# Side-chain replacements in an antibody Fv against a DUF721 domain-containing protein

The target is a DUF721 domain-containing protein from a Pseudomonadota bacterium.

Target sequence: MALTSIGSILKKIASERNWEERLRVYSVWDCWDEVVGSVIARQAQPKSFKQGCLWVGVSDPMWMHHLQMSKEIIRDNLNTKLGSLLIKDIRFTLSAPGPHKDVASQENSTGPDRK

Starting Fv, numbered sequentially along each chain: VH: QVQLVQSGAEVKKPGASVKVSCKASGYTFTSDSMSWVRQAPGQGLEWMGVILFNDLIQYAQKLQGRVTMTTDTSTSTAYMELRSLRSDDTAVYYCARLSETGFDVWGQGTTVTVSS VL: DIQMTQSPSSLSASVGDRVTITCRASEDIEDFLSWYQQKPGKAPKLLIYAASSLQTGVPSRFSGSGSGTDFTLTISSLQPEDFATYYCQQYYRYTTFGQGTKLEIK

Predicted starting complex, target first:
């Protein structure tokens, strides 16, 4: 910090780019409950986002059919909230719901196999 | 004893609109979803759209712009309105409840005939 | 746009026969497939969901199998009341029905 170097400048540029992407991922978690409503939100929560695919954990198999029939409108509503076509697909898995918050920083390299 | 009871048959001219009702009983209407499926004479099933319990609505792409699906929770009734009718909209129109197993309860069907 | 193709379009069989109807998806739909039975003048009836799960109240002679793109509905011992048209339905992305398979009892 006392000395500015080319390495420090490049690290700052990379950090700012990564931060924008992480903000977009956080926006998915932030708007999920509003987009899907409280009933779905209690049963299903985002777990990870990788390569345009949002993985959603579902706590009760009774909701799988409803969620599958909803996924296109959920995707479209999320993308509208995000202001970009970030989400290309949504996939549902039977698992404990992910944390309601702050797992966004983990998604870049940990895909649908995360538990 | 879940039941879906639909409104009666309709005969319409091309260019008109039709609104079919579907009254639900025997379950909590606001905690489940309703889909509409039609079947032209001698043809297969064609999905028209779904209104989900949180008021998310997805229409079949072919019908986007001509169809409106609504609910009235005070009467436990779903509605499907199809506008700008054409002769190829002649079909039996079904409402179907979407449950965890799929379209598990269906209405009796409403015949809509569109003829000049 | 996921297309569902059923085979055969129709078939005739005798009471007691084992009947197999197939459904092919144009892309991988995992196990998000249902089967419906429809008798003339009646609404469809759900038989199978999630490719192989039997709906409550459906006789055990009905079974479903498959995943990915190829799915099968089997009636192990055909009964007179099984005369109907059978539809598969994918619910992986939007939903679409197959064109139907008409089963006629000899």
């Amino acid at each position: 910090m006392a000395l500015t170097s080319i390495g420090s400048i490049l690290k700052k540029i990379a950090s700012e780019r990564n931060w924008e992407e992480r903000l977009r991922v956080y926006s998915v978690w932030d708007c999920w409950d509003e987009v899907v409503g409280s009933v779905i939100a209690r049963q299903a929560q985002p777990k990870s986002f990788k390569q345009g695919c949002l993985w959603v954990g579902v706590s009760d198999p009774m909701w799988m059919h409803h969620l599958q029939m909803s996924k296109e409108i959920i995707r479209d509503n999320l993308n509208t909230k995000l202001g970009s076509l970030l989400i290309k697909d949504i996939r549902f898995t039977l698992s404990a719901p992910g944390p309601h918050k702050d797992v966004a920083s983990q998604e870049n390299s940990t895909g649908p196999d995360r538990k | 004893q879940v039941q879906l009871v639909q409104s009666g048959a309709e005969v319409k001219k091309p260019g008109a609109s039709v609104k079919v009702s579907c009254k639900a009983s025997g379950y909590t209407f606001t905690s489940d979803s309703m889909s509409w499926v039609r079947q032209a004479p001698g043809q297969g099933l064609e999905w028209m759209g779904v209104i989900l319990f949180n008021d998310l609505i997805q229409y079949a792409q072919k019908l986007q712009g001509r169809v409106t699906m609504t609910t009235d929770t005070s009467t436990s009734t779903a509605y499907m309105e199809l506008r700008s009718l054409r002769s190829d909209d002649t079909a039996v129109y079904y409402c179907a409840r979407l449950s965890e197993t799929g379209f598990d309860v269906w209405g009796q069907g409403t015949t809509v005939t569109v003829s000049s | 746009d996921i297309q569902m193709t059923q085979s055969p379009s129709s078939l005739s069989a005798s009471v007691g026969d084992r009947v197999t109807i197939t459904c092919r998806a144009s892309e991988d739909i995992e196990d998000f497939l249902s089967w419906y039975q429809q008798k003339p003048g009646k609404a469809p009836k759900l038989l199978i969901y999630a490719a192989s799960s039997l709906q409550t109240g459906v006789p055990s002679r009905f079974s479903g199998s498959g995943s990915g793109t190829d799915f099968t509905l089997t009636i192990s011992s055909l009964q007179p009341e099984d005369f109907a048209t059978y539809y598969c339905q994918q619910y992986y992305r939007y939903t679409t029905f197959g064109q139907g398979t008409k089963l006629e009892i000899k």

None of these antibodies has been made or assayed, so every structure and binding effect is a prediction.

## 1. Heavy Leu52

With alanine in place of Leu52 in heavy CDR-H2, predicted binding is stronger. The leucine lies against target Ser70, whereas the alanine meets target Trp63 in a shifted pose. Heavy Ser33 gains a hydrogen bond to target His66, and heavy Val50 and Asp55 reach target His66 and Gly37, respectively. Heavy Phe53 gives up target Ile40, Trp63 and His66. The smaller side chain may let the loop settle differently against the target. This candidate becomes the baseline.

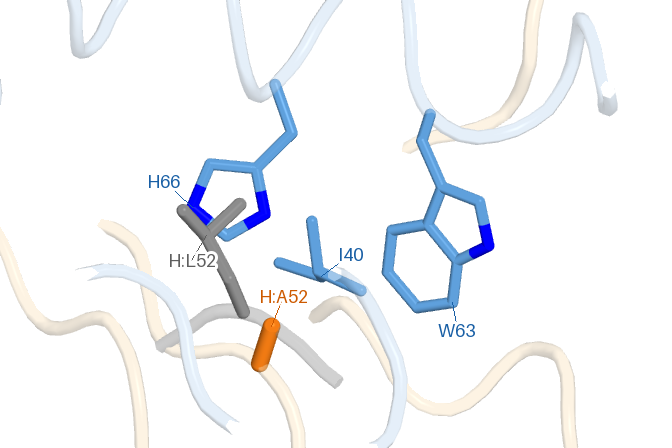
Alanine (orange) in place of heavy Leu52 (gray), with the old binder overlaid on the new pose and target Ile40, Trp63 and His66 in blue. Each close-up shows one of several predicted models, with close polar atoms joined by dashes; the text counts only contacts that most of the models share.

## 2. Light Thr95

Serine in place of Thr95 in light CDR-L3 is expected to enhance affinity. Both residues contact target Met69, but heavy Leu56 now touches target Ser70 and hydrogen-bonds through its backbone to His66, while heavy Phe53 regains target Trp63. Hydrogen bonds to target His65, Gln68 and Met69 are lost elsewhere. Removing a methyl group may ease crowding around the methionine. The replacement is carried forward.

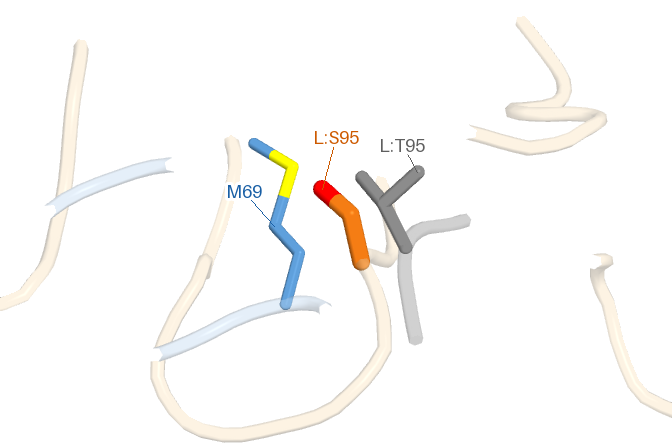
Serine in place of light Thr95, with target Met69.

## 3. Heavy Asn54

The predicted effect of glutamate in place of Asn54 in heavy CDR-H2 is negative. Asn54 bonds to the target Val36 backbone in the starting design, but has no persistent contact in the baseline, and glutamate has none either. The contacts leave the decline unexplained, and asparagine stays.

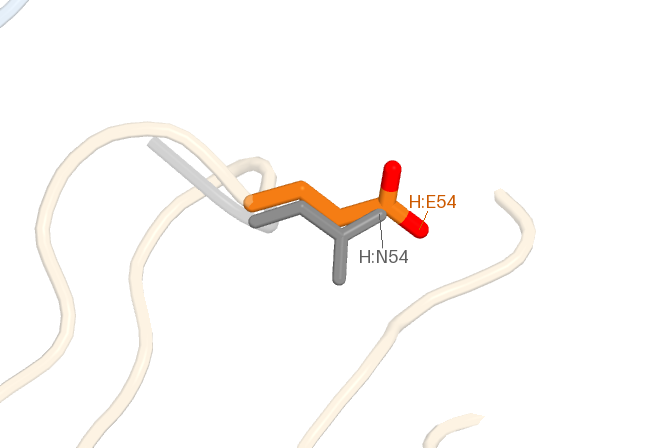
Glutamate in place of heavy Asn54, with no target residue near enough to show.

## 4. Heavy Ser33

Alanine in place of Ser33 in heavy CDR-H1 is expected to give a much weaker binder. The serine rests against target His66 and hydrogen-bonds to it, while the candidate cannot be placed reliably on the target. Since alanine lacks only the hydroxyl, that bond probably helps fix the pose. Serine is retained.

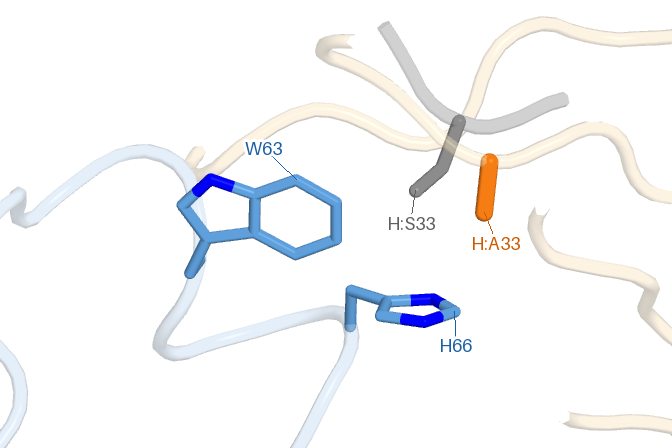
Alanine in place of heavy Ser33, with target Trp63 and His66.

## 5. Heavy Ser99

Glycine in place of Ser99 in heavy CDR-H3 is far inferior by the score. The serine's backbone hydrogen bond to target His65 gives way to marginal contact with Met62 and His65. A new bond from the light Tyr92 backbone to target Gln68 does not compensate. Glycine can form the same backbone bonds as serine, so its flexibility may be what unsettles the loop. The baseline stands.

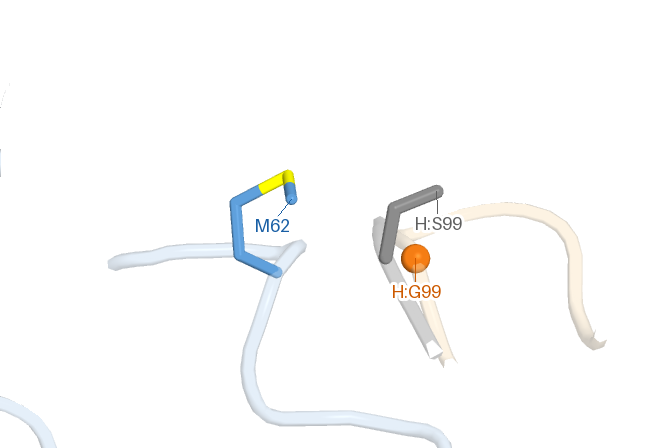
Glycine in place of heavy Ser99, with target Met62.

## 6. Light Ser34

With lysine in place of Ser34 in light CDR-L1, predicted binding is much weaker. The serine only grazes target His65, yet the lysine candidate has no dependable binding geometry. This position usually lies near the junction of the two variable domains, where a long, charged side chain may not fit. The replacement is dropped.

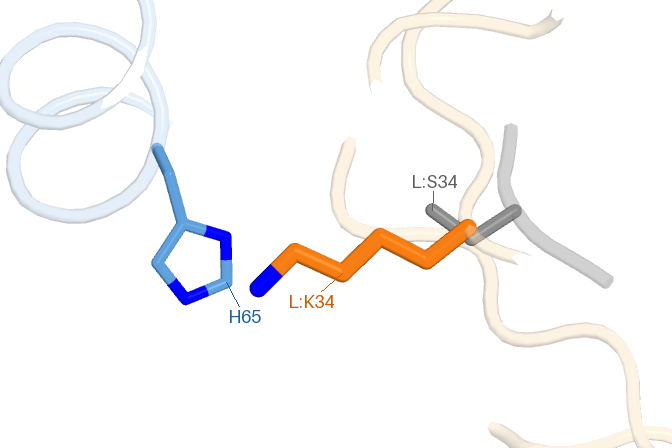
Lysine in place of light Ser34, with target His65.

## 7. Heavy Asp32

A candidate with tyrosine in place of Asp32 in heavy CDR-H1 is superior by the score. Both side chains lie against target Met62, but an aromatic ring plausibly suits the nonpolar methionine better than a carboxylate does. Light Tyr92 also gains a hydrogen bond to target Lys71, while light Arg93 leaves that lysine and heavy Phe53 leaves target Trp63. This is the new baseline.

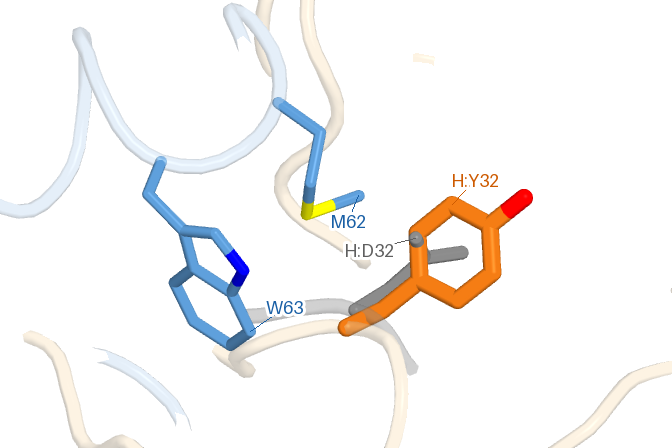
Tyrosine in place of heavy Asp32, with target Met62 and Trp63.

## 8. Light Phe32

Tyrosine in place of Phe32 in light CDR-L1 leaves predicted binding essentially unchanged. The ring still meets target Gln68 and the residue now hydrogen-bonds to it, while heavy Phe53 returns to target Trp63. The new bond may merely replace bonds to water. Phenylalanine remains in the baseline.

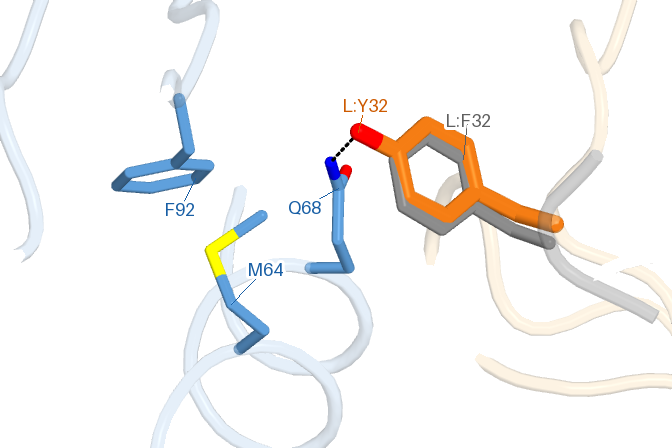
Tyrosine in place of light Phe32, with target Met64, Gln68 and Phe92.

## 9. Heavy Thr101

The predicted effect of serine in place of Thr101 in heavy CDR-H3 is neutral. Either residue just brushes target His65, suggesting that the methyl group contributes little. Heavy Ala52 loses contact with target Trp63 at no evident cost. The replacement is not adopted.

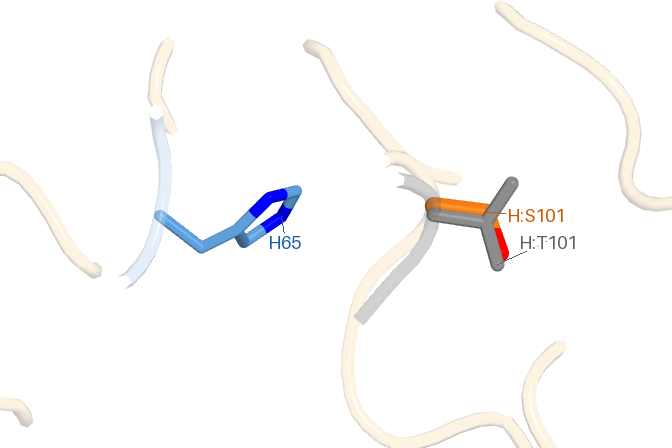
Serine in place of heavy Thr101, with target His65.

## 10. Heavy Leu56

Phenylalanine in place of Leu56 in heavy CDR-H2 is expected to reduce affinity. It covers the same largely hydrophobic patch of target Val36, Ile40, His66, Ser70 and Ile74, but loses the backbone hydrogen bond to His66. Heavy Val50 and Leu98 separate from target Met69. Heavy Gln58 trades its bond to the target Ile73 backbone for bonds to Met69 and Ser70, and heavy Asp55 gains one to target Ser38. The ring appears to fit less well than leucine, which is kept.

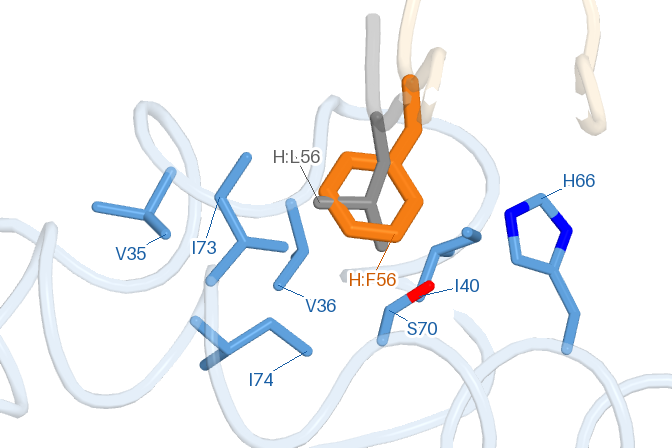
Phenylalanine in place of heavy Leu56, with target Val35, Val36, Ile40, His66, Ser70, Ile73 and Ile74.

## 11. Heavy Ser31

With alanine in place of Ser31 in heavy CDR-H1, expected affinity is about the same. Both residues sit at the fringe of target Met62 and Trp63, so the hydroxyl seems dispensable. Heavy Phe53 again picks up target Trp63 without clear benefit. The baseline is unchanged.

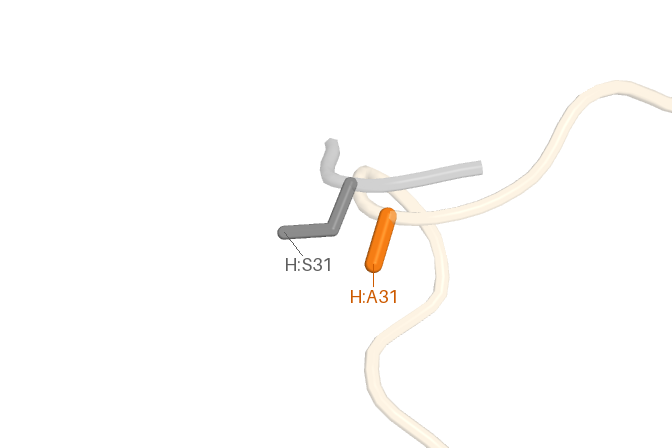
Alanine in place of heavy Ser31, with no target residue close enough to appear.

## 12. Light Ser95

Tyrosine in place of Ser95 in light CDR-L3 has a strongly negative predicted effect. Serine nestles against target Met69, whereas the tyrosine candidate's pose is uncertain. Together with the earlier advantage of serine over threonine, this suggests a tight space with no room for a ring. Serine stays.

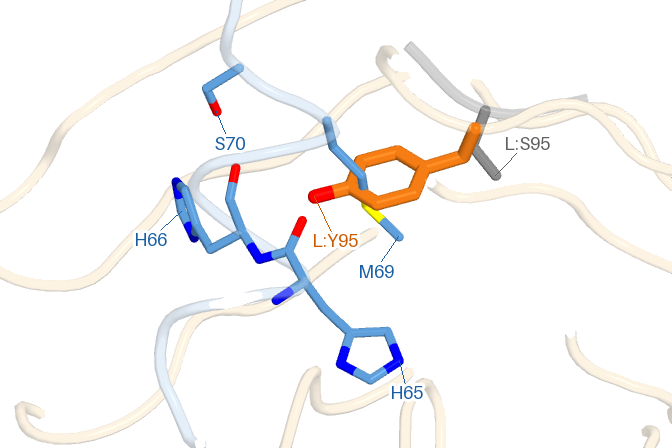
Tyrosine in place of light Ser95, overlaid on the baseline pose, with target His65, His66, Met69 and Ser70.

## 13. Heavy Leu56

The candidate with serine in place of heavy Leu56 is expected to be a far weaker binder. A hydrogen bond to the target Val36 backbone replaces all of leucine's packing and its backbone bond to His66. As with phenylalanine, heavy Val50 and Leu98 leave target Met69, and heavy Gln58 loses its bond to target Ile73. The patch seems to need nonpolar bulk of the right shape, and leucine is retained.

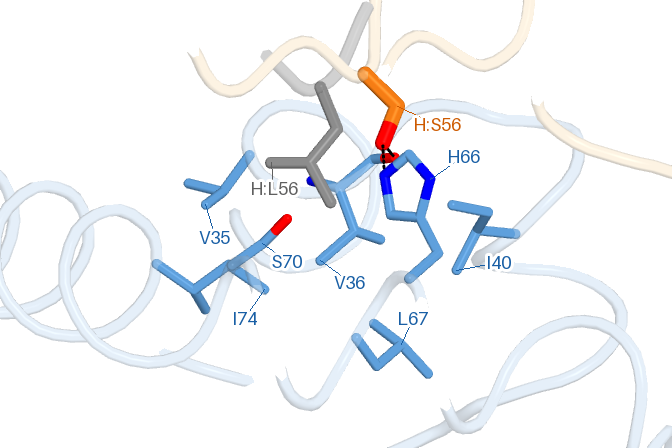
Serine in place of heavy Leu56, with target Val35, Val36, Ile40, His66, Leu67, Ser70 and Ile74.

## 14. Heavy Leu98

Glutamate in place of Leu98 in heavy CDR-H3 is expected to reduce affinity sharply. Leucine packs against target His65, His66 and Met69; glutamate keeps only the Met69 packing and hydrogen-bonds to His65. Although heavy Phe103 reaches target His65, backbone bonds from heavy Ser99 and Glu100 to that histidine disappear, as does the one from heavy Leu56 to target His66. Burying a charge here is probably costly. The replacement is discarded.

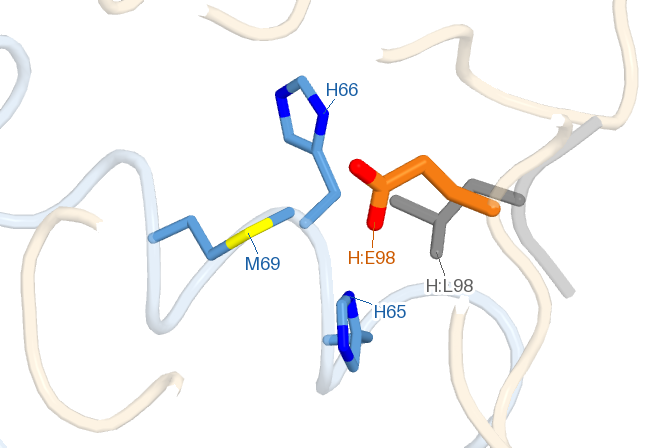
Glutamate in place of heavy Leu98, with target His65, His66 and Met69.

## 15. Light Tyr91

Aspartate in place of Tyr91 in light CDR-L3 is comparable by the score. Like tyrosine, it hydrogen-bonds to target His65 and contacts His65 and Met69, so the ring appears unnecessary. Heavy Ser99 loses its bond to target His65, and light Tyr92 loses its bond to target Lys71, which light Arg93 now touches. Tyrosine is kept.

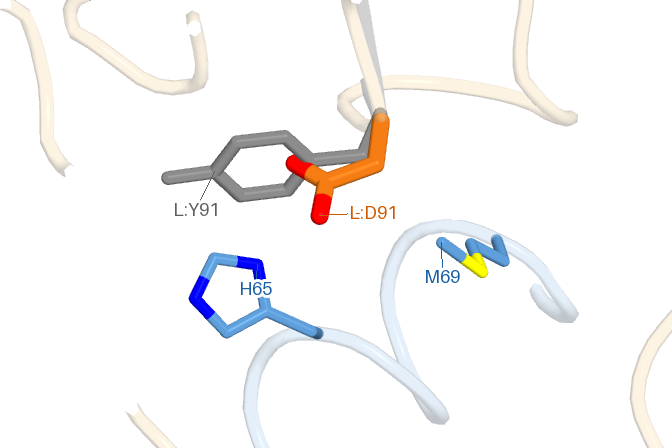
Aspartate in place of light Tyr91, with target His65 and Met69.

## What the predictions favor

The best design is candidate 7, combining heavy Tyr32, heavy Ala52 and light Ser95. Its modelled interface is confident, and its predicted binding is much stronger than that of the starting Fv.

Final sequence: VH: QVQLVQSGAEVKKPGASVKVSCKASGYTFTSYSMSWVRQAPGQGLEWMGVIAFNDLIQYAQKLQGRVTMTTDTSTSTAYMELRSLRSDDTAVYYCARLSETGFDVWGQGTTVTVSS VL: DIQMTQSPSSLSASVGDRVTITCRASEDIEDFLSWYQQKPGKAPKLLIYAASSLQTGVPSRFSGSGSGTDFTLTISSLQPEDFATYYCQQYYRYSTFGQGTKLEIK

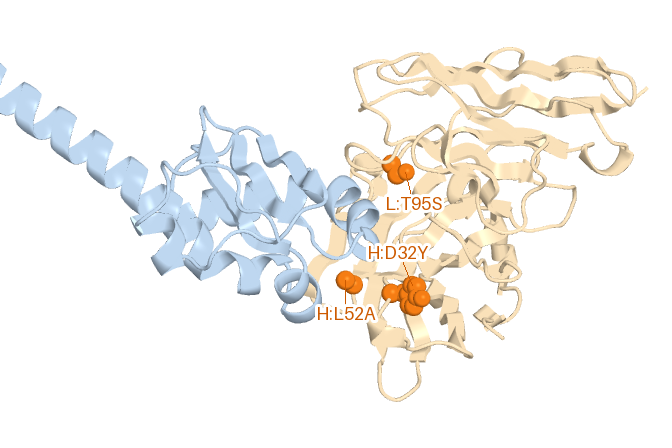
The final complex, with the target in pale blue, the binder in pale orange and the replaced side chains as orange spheres.

The interface centers on the target helix bearing His65, His66 and Met69. Around these residues, the predictions favor leucine at heavy 98, serine at heavy 99 with its backbone bond to His65, and a hydroxyl at heavy 33 for His66. At light 91, either tyrosine or aspartate can bond to His65. Leucine at heavy 56 suits the patch around target Val36, Ile40 and Ile74, and tyrosine at heavy 32 suits target Met62. Small residues are preferred at heavy 52 and light 95.

The predictions disfavor bulk at light 95, lysine at light 34, glutamate at heavy 54 or 98, glycine at heavy 99, alanine at heavy 33, and phenylalanine or serine at heavy 56. Conservative changes at heavy 31, heavy 101 and light 32 matter little, and an added hydrogen bond is not expected to make up for lost central packing.